The target was the bacterial small ribosomal subunit protein uS15.

Target sequence: MLTQKAKEKVIEQHKIHETDSGSSEVQVALLSEEILRLISHLKKHPKDFSSKRGLLRQVAKRRTLLAYLKHESPKRYVALAKKLGIKAA

Starting antibody Fv, with heavy (HC) and light (LC) chains each numbered sequentially: VH: EVKLVESGGGLVAPGGSLKLSCAASGFTFSSSLFSWVRQTPEKRLEWVAYIGKSSSDTYYPDTVKGRFTISRDNAKNTLYLQMSSLKSEDTAIYYCIRYYQVDTYWGQGTTLTVSS VL: DVLMTQTPLSLPVSLGDQASISCRSSQTLSLLKGLTYLEWYLQKPGQSPKLLIYRASNRISGVPDRFSGSGSGTDFTLKISRVEAEDLGVYYCFQSKNDTETFGGGTKLEIK

The predicted pose of the binder on its target:
């Protein structure tokens, strides 16, 4: 789980306007950070099936948000994918 | 134009206290995230405090935890660093930093000297 | 805490040379491609530090393309393809992976 400092820094780096705390960009960025932490956790604790289910849920949620953003704004989608190092297709 | 101006540095005896200020302008202060970073006489950079949008969202390295307190006054657009139990190793130029997207903005610094 | 080790401490160059500065971290800073908690700062004489490179390889707006960052995991490099007088100063790598932030010890880029 991210600390408040980590969350706010992720939000700052991905917000699309000064007060943005909930855009697709911000939500995808927060999910991406949590996904990486769960992957790292599961490398150390591979039998934590509760965390594995949580990981799969977050990956599915991120895919849905990315699909939504791609449909609503292809330019923003491409920019976000570049920032996060995920393929833009 | 973004401006960050530190003040309040000076000469303090070991064990003493001092409060630094950082006056900010040119951006929305209340929605901004800040840190203090110091530069020692040996030119090393050390992060010493962070404050989020909430005044209670503060973080410190172990070297200053319990001695330094970062705070903000959103009505005055001013960031503070209260320092106590000062040691000679706290001698440094202190910079206030604003985080903006992926970038950082630094003031010009204010110098603290801790010497008998 | 994440320890950051820079080499060399001093890097004398002639104008127009390529310069290469190394930074090593005690823990991996790379969790995924595009999510690497490594930055490079330059402090020119008499100035405050200024961010050049974020996420190991991305230039801040206005930074010339002769600056390039690379590396992953624990090993990172900043290269300057053709050093100009305005590039002189002290370079610092910086990590922000955890809530504790740390700088490298610095590399002074100076005229030979």
């Amino acid at each position: 789980m991210l600390t408040q400092k980590a969350k706010e820094k992720v939000i700052e780096q991905h917000k699309i306007h000064e007060t943005d705390s909930g855009s697709s960009e911000v939500q995808v960025a927060l999910l991406s950070e949590e996904i990486l932490r769960l992957i790292s956790h599961l490398k150390k604790h591979p039998k934590d099936f509760s965390s594995k289910r949580g990981l799969l849920r977050q990956v599915a949620k991120r895919r849905t948000l990315l699909a939504y953003l791609k449909h609503e704004s292809p330019k923003r989608y491409v920019a976000l994918a570049k920032k996060l190092g995920i393929k833009a297709a | 134009e973004v401006k960050l101006v530190e003040s309040g540095g000076g000469l303090v005896a070991p064990g003493g206290s001092l409060k630094l200020s950082c006056a900010a302008s040119g951006f929305t202060f209340s929605s901004s995230l800040f840190s203090w970073v110091r530069q020692t006489p040996e030119k090393r950079l050390e992060w010493v405090a962070y404050i989020g949008k909430s005044s209670s969202d503060t973080y410190y390295p172990d070297t200053v935890k319990g001695r330094f307190t970062i705070s903000r006054d959103n009505a005055k657009n001013t960031l503070y660093l209260q320092m106590s139990s000062l040691k000679s190793e706290d001698t440094a130029i202190y910079y206030c930093i604003r985080y903006y997207q992926v970038d950082t903005y630094w003031g010009q610094g204010t110098t603290l000297t801790v010497s008998s | 805490d994440v320890l950051m080790t820079q080499t060399p401490l001093s890097l004398p160059v002639s104008l127009g040379d390529q310069a290469s500065i190394s930074c090593r971290s005690s823990q991996t800073l790379s969790l995924l491609k595009g999510l690497t908690y490594l930055e490079w700062y330059l402090q020119k004489p008499g100035q405050s530090p200024k961010l050049l490179i974020y996420r190991a390889s991305n230039r801040i707006s206005g930074v010339p393309d002769r600056f390039s960052g690379s590396g992953s995991g624990t090993d990172f490099t900043l290269k300057i393809s053709r050093v100009e007088a305005e590039d002189l100063g002290v370079y610092y790598c910086f990590q922000s992976k955890n809530d504790t932030e740390t700088f490298g010890g610095g590399t002074k880029l100076e005229i030979k």

Every effect described here reflects how a structure prediction model rated the interface, so structures and outcomes alike were computed rather than measured.

## Round 1: LC L31D

The mutation LC L31D, in CDR-L1, was predicted to diminish binding sharply relative to the starting design, which remained the incumbent. The leucine had rested against target L36, whereas the aspartate variant could not be placed reliably on the target. A carboxylate was probably a poor fit beside a hydrophobic side chain and near the acidic target E33.

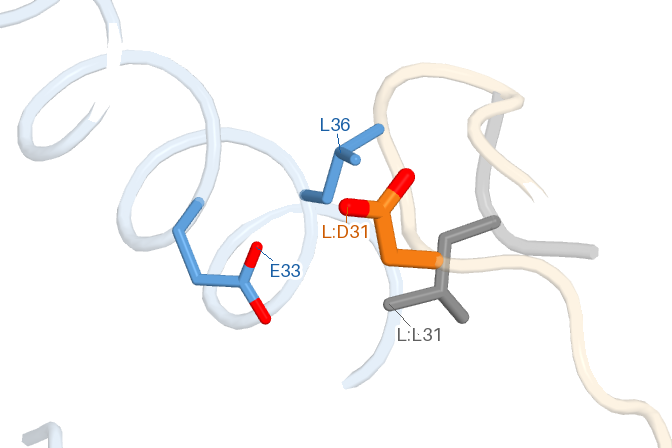
LC L31D laid onto the earlier pose near target E33 and L36, with the old side chain gray, the new one orange and target residues blue. Throughout, dashed lines are the polar contacts of just the one model drawn; a bond that most other predictions lack is treated as absent in the text.

## Round 2: HC Y100F

HC Y100F, in CDR-H3, left predicted binding essentially unchanged and was not kept. Both rings only grazed target E12, so the tyrosine hydroxyl apparently contributed little.

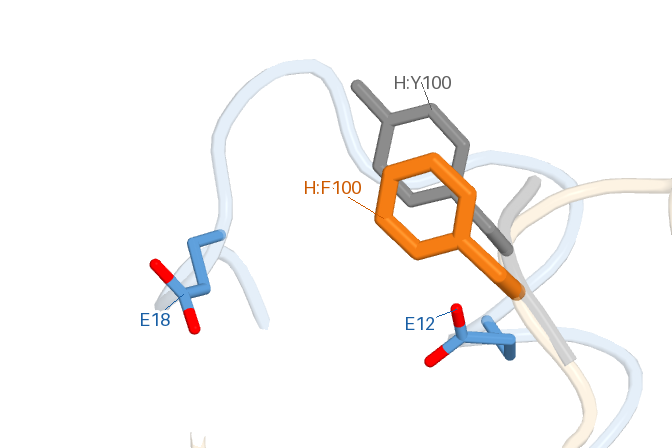
HC Y100F with target E12 and E18.

## Round 3: LC L35A

With LC L35A in CDR-L1, the antibody was expected to bind about as well as the incumbent, which stayed. Leucine had lain against target E33 and L36, while alanine merely brushed L36. That packing seemed dispensable.

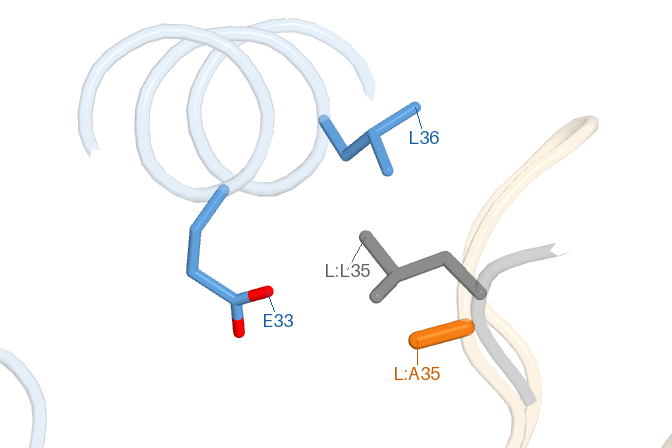
LC L35A beside target E33 and L36.

## Round 4: LC K33H

The CDR-L1 variant LC K33H was expected to be a weaker binder and was dropped. The lysine had no consistent partner on the target, yet with histidine the binding pose became uncertain. Direct contacts did not explain the loss.

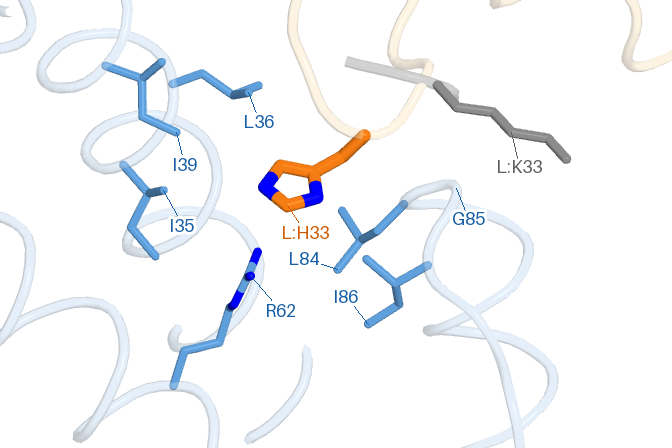
LC K33H with target residues including L36, I39, R62 and L84.

## Round 5: LC L32M

LC L32M, also in CDR-L1, made little difference to predicted binding, and the incumbent stood. Methionine leaned on target L36 as leucine had, one hydrophobic side chain standing in for another of similar size.

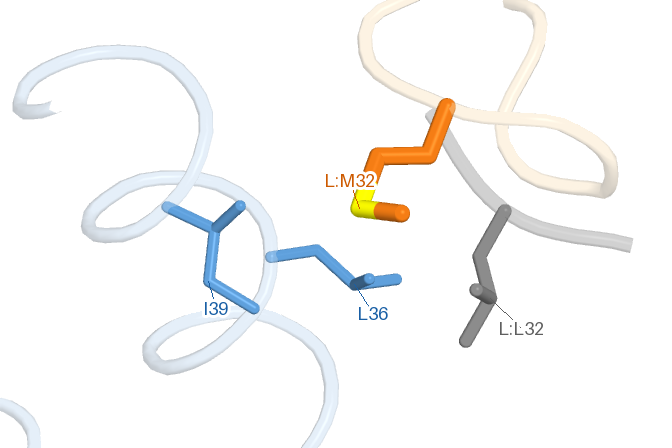
LC L32M near target L36 and I39.

## Round 6: LC L32N

At the same position, LC L32N was predicted to boost binding, and this variant became the incumbent. Asparagine, like leucine and methionine, sat against target L36, so the contacts offered no clear reason for the gain. Its short amide side chain can donate and accept hydrogen bonds, but no new bond appeared in this round.

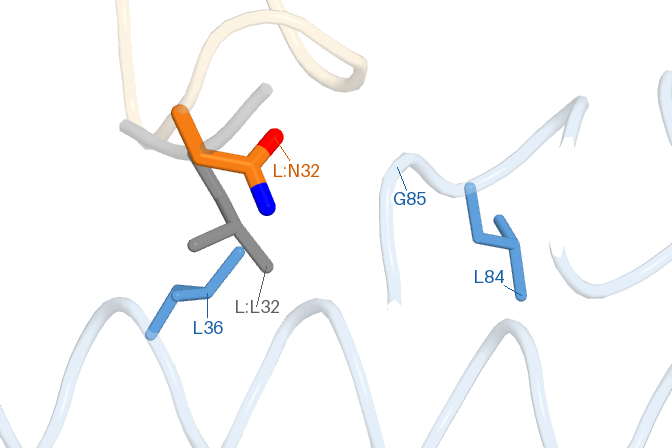
LC L32N with target L36, L84 and G85.

## Round 7: LC L35Y

LC L35Y was predicted to diminish binding and was discarded. Tyrosine preserved the leucine's contact with target L36, but nearby LC L31 lost its packing against target R37. Since alanine had been tolerated here, the likely problem was a bulky ring disturbing how CDR-L1 lay on the helix.

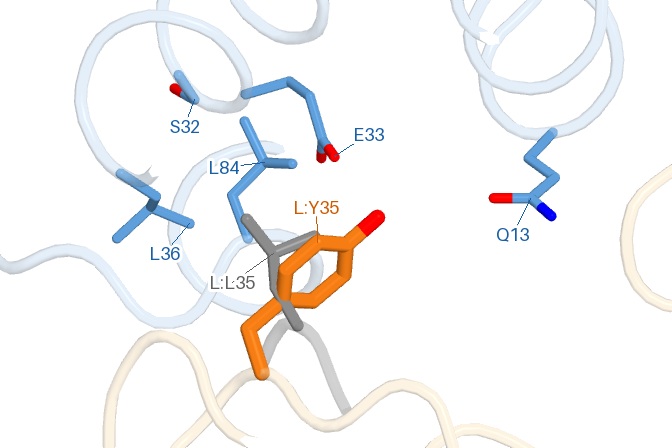
LC L35Y among target Q13, S32, E33, L36 and L84.

## Round 8: HC Q101K

Predicted binding held steady with HC Q101K in CDR-H3, and the mutation was not adopted. Glutamine and lysine both hydrogen-bonded to target E12 through their backbone, which may be why the added positive charge mattered so little.

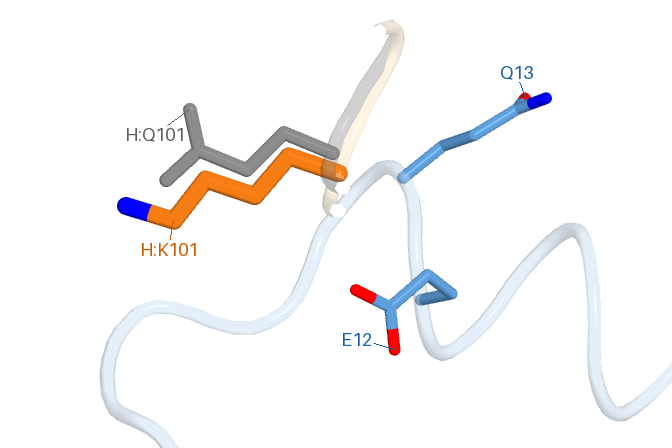
HC Q101K next to target E12 and Q13.

## Round 9: HC Y50F

HC Y50F, in CDR-H2, was expected to give neither a stronger nor a weaker binder, so tyrosine stayed. Phenylalanine kept the packing against target K5 and also reached target K9, while the salt bridge from HC K53 to target E8 disappeared. The ring seemed sufficient without its hydroxyl.

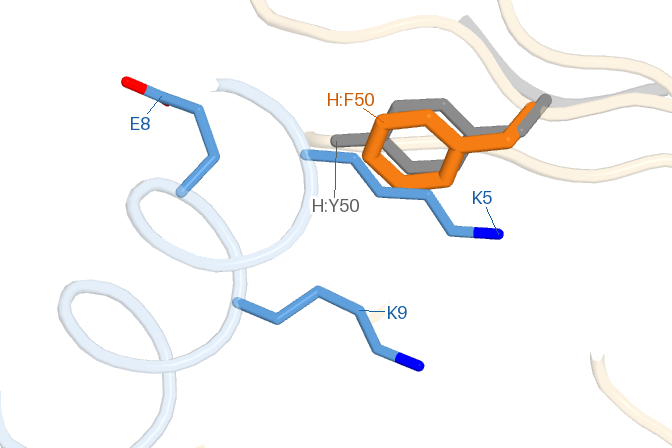
HC Y50F with target K5, E8 and K9.

## Round 10: HC Y50R

The HC Y50R variant was expected to be a weaker binder than the incumbent and was set aside. The antibody adopted another pose, in which this position met target F49 instead of target K5. Either aromatic ring could lie along the hydrocarbon stretch of that lysine, whereas arginine was probably repelled by its charge.

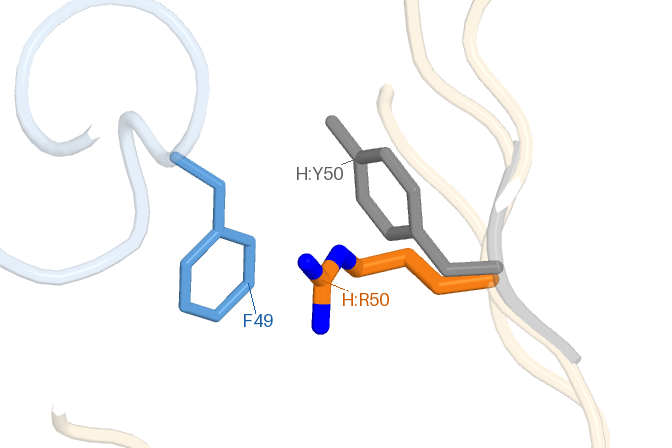
HC Y50R near target F49, with the old binder laid onto the new pose.

## Round 11: LC G34E

LC G34E, in CDR-L1, was predicted to boost binding and joined LC N32 in a new incumbent. Glycine had scarcely reached target K83, but glutamate packed along target K83, L84 and G85, at the end of a helix.

LC N32 also gained a hydrogen bond to the backbone of target L84, LC L31 met target E33, and HC Y59 met target T3. In exchange, HC S31 lost its hydrogen bond to target E18, and LC L35 left target L36. The benefit plausibly came from extending the interface over the helix end, and no salt bridge from the glutamate was seen.

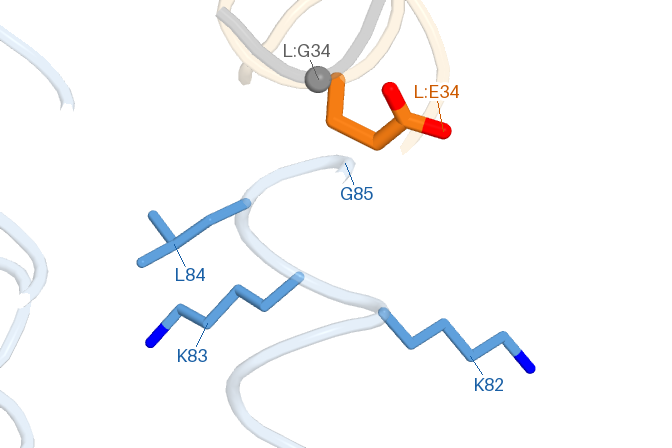
LC G34E alongside target K82, K83, L84 and G85.

## Round 12: LC Y37N

A much weaker binder was expected from LC Y37N in CDR-L1, and the incumbent was retained. Tyrosine had both packed against and hydrogen-bonded to target E33. Asparagine bonded to target K52 in a shifted pose, which also separated HC K53 from target E8, HC Y59 from target T3 and LC L31 from target E33. It was probably too short to take over the tyrosine's role.

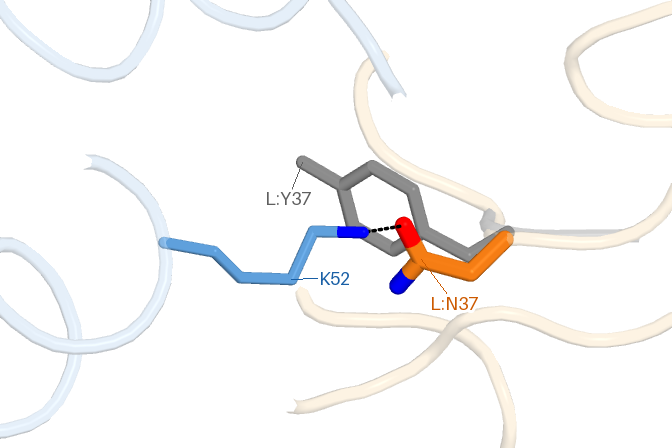
LC Y37N near target K52, with the old binder laid onto the new pose.

## Round 13: HC T28I

HC T28I, in CDR-H1, had no appreciable effect on predicted binding and was not carried forward. Threonine had hydrogen-bonded to target E18. Isoleucine bonded to it through the backbone and packed against it, while HC R98 gained a salt bridge to the same glutamate. The two arrangements appeared roughly equivalent.

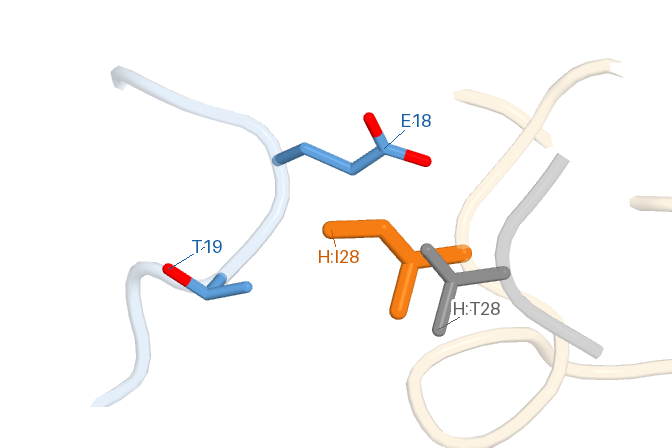
HC T28I beside target E18 and T19.

## Round 14: LC K97Q

In CDR-L3, LC K97Q was predicted to diminish binding, so lysine was kept. The backbone hydrogen bond to target R37 survived, but HC L33 and HC Y99 lost contact with target K9, as did LC L31 with target E33. New packing arose between HC K53 and target E8, LC L35 and target L36, and LC Y37 and target Q13. The cost therefore seemed indirect, spread across a rearranged interface.

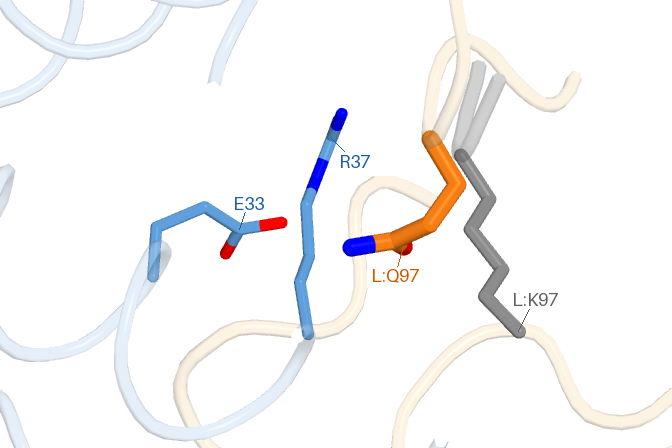
LC K97Q with target E33 and R37.

## Round 15: HC D57N

The CDR-H2 mutation HC D57N left expected binding about level with the incumbent, which stayed. Asparagine retained the contact with target Q4 and added a hydrogen bond to target E8. HC Y50 also bonded to that glutamate, and HC S31 to target E18. However, HC K53 traded its salt bridge with target E8 for a backbone hydrogen bond, and HC L33 parted from target K9. Gains and losses may have cancelled.

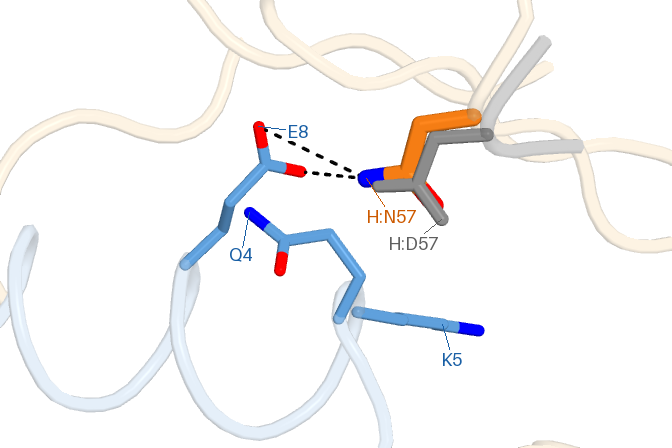
HC D57N near target Q4, K5 and E8.

## Round 16: LC Y37F

LC Y37F was predicted to diminish binding greatly and was rejected. The hydrogen bond and packing with target E33 were gone, and phenylalanine lay against target P46 and K52 in a different pose. Because only the hydroxyl had been removed, and asparagine had also fared badly, this position appeared to need a hydrogen-bond donor with tyrosine's reach.

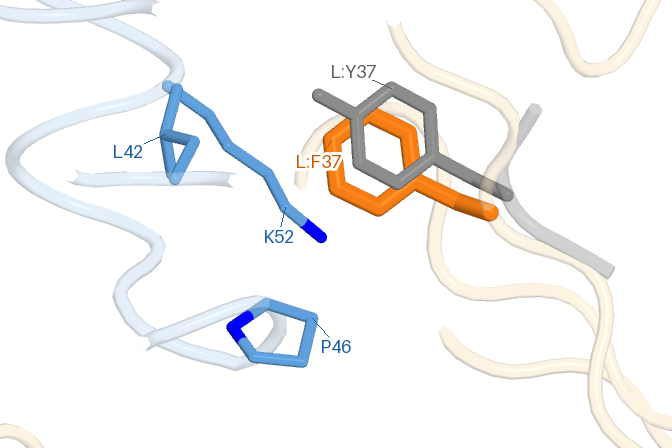
LC Y37F with target L42, P46 and K52, the old binder laid onto the new pose.

## What the predictions favored

The best design overall carried LC L32N and LC G34E, had a confidently modelled interface, and was expected to be a far stronger binder than the starting antibody.

Final sequence: VH: EVKLVESGGGLVAPGGSLKLSCAASGFTFSSSLFSWVRQTPEKRLEWVAYIGKSSSDTYYPDTVKGRFTISRDNAKNTLYLQMSSLKSEDTAIYYCIRYYQVDTYWGQGTTLTVSS VL: DVLMTQTPLSLPVSLGDQASISCRSSQTLSLNKELTYLEWYLQKPGQSPKLLIYRASNRISGVPDRFSGSGSGTDFTLKISRVEAEDLGVYYCFQSKNDTETFGGGTKLEIK

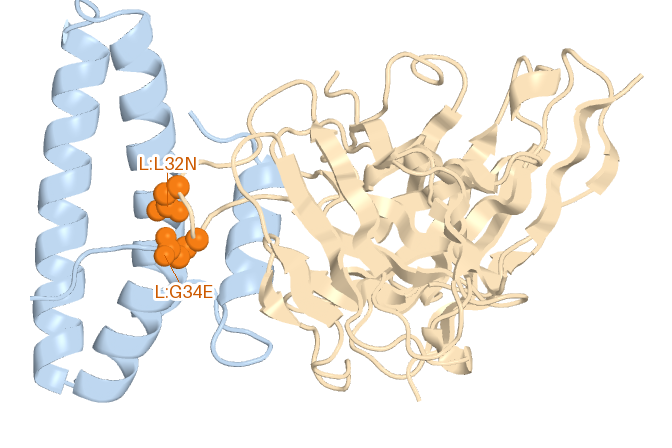
The whole final complex, with the target pale blue, the binder pale orange and the side chains of LC L32N and LC G34E as orange spheres.

The predictions favored a CDR-L1 anchored by tyrosine at LC 37, hydrogen-bonded to target E33, and by a hydrophobic leucine at LC 31 against target L36. They preferred asparagine at LC 32 and glutamate at LC 34, which together engaged the helix end around target L84. They also favored an aromatic ring at HC 50 against target K5, and lysine over glutamine at LC 97. LC E101 formed salt bridges with target K5 and K9, while LC D99 and HC Y59 held target T3 and K5, although these three binder positions were never varied.

The substitutions tried at HC 28, 57, 100 and 101 changed predicted binding little. The changes to avoid, by these predictions, were an acid at LC 31, histidine at LC 33, a bulky ring at LC 35, a positive charge at HC 50 and loss of the tyrosine hydroxyl at LC 37.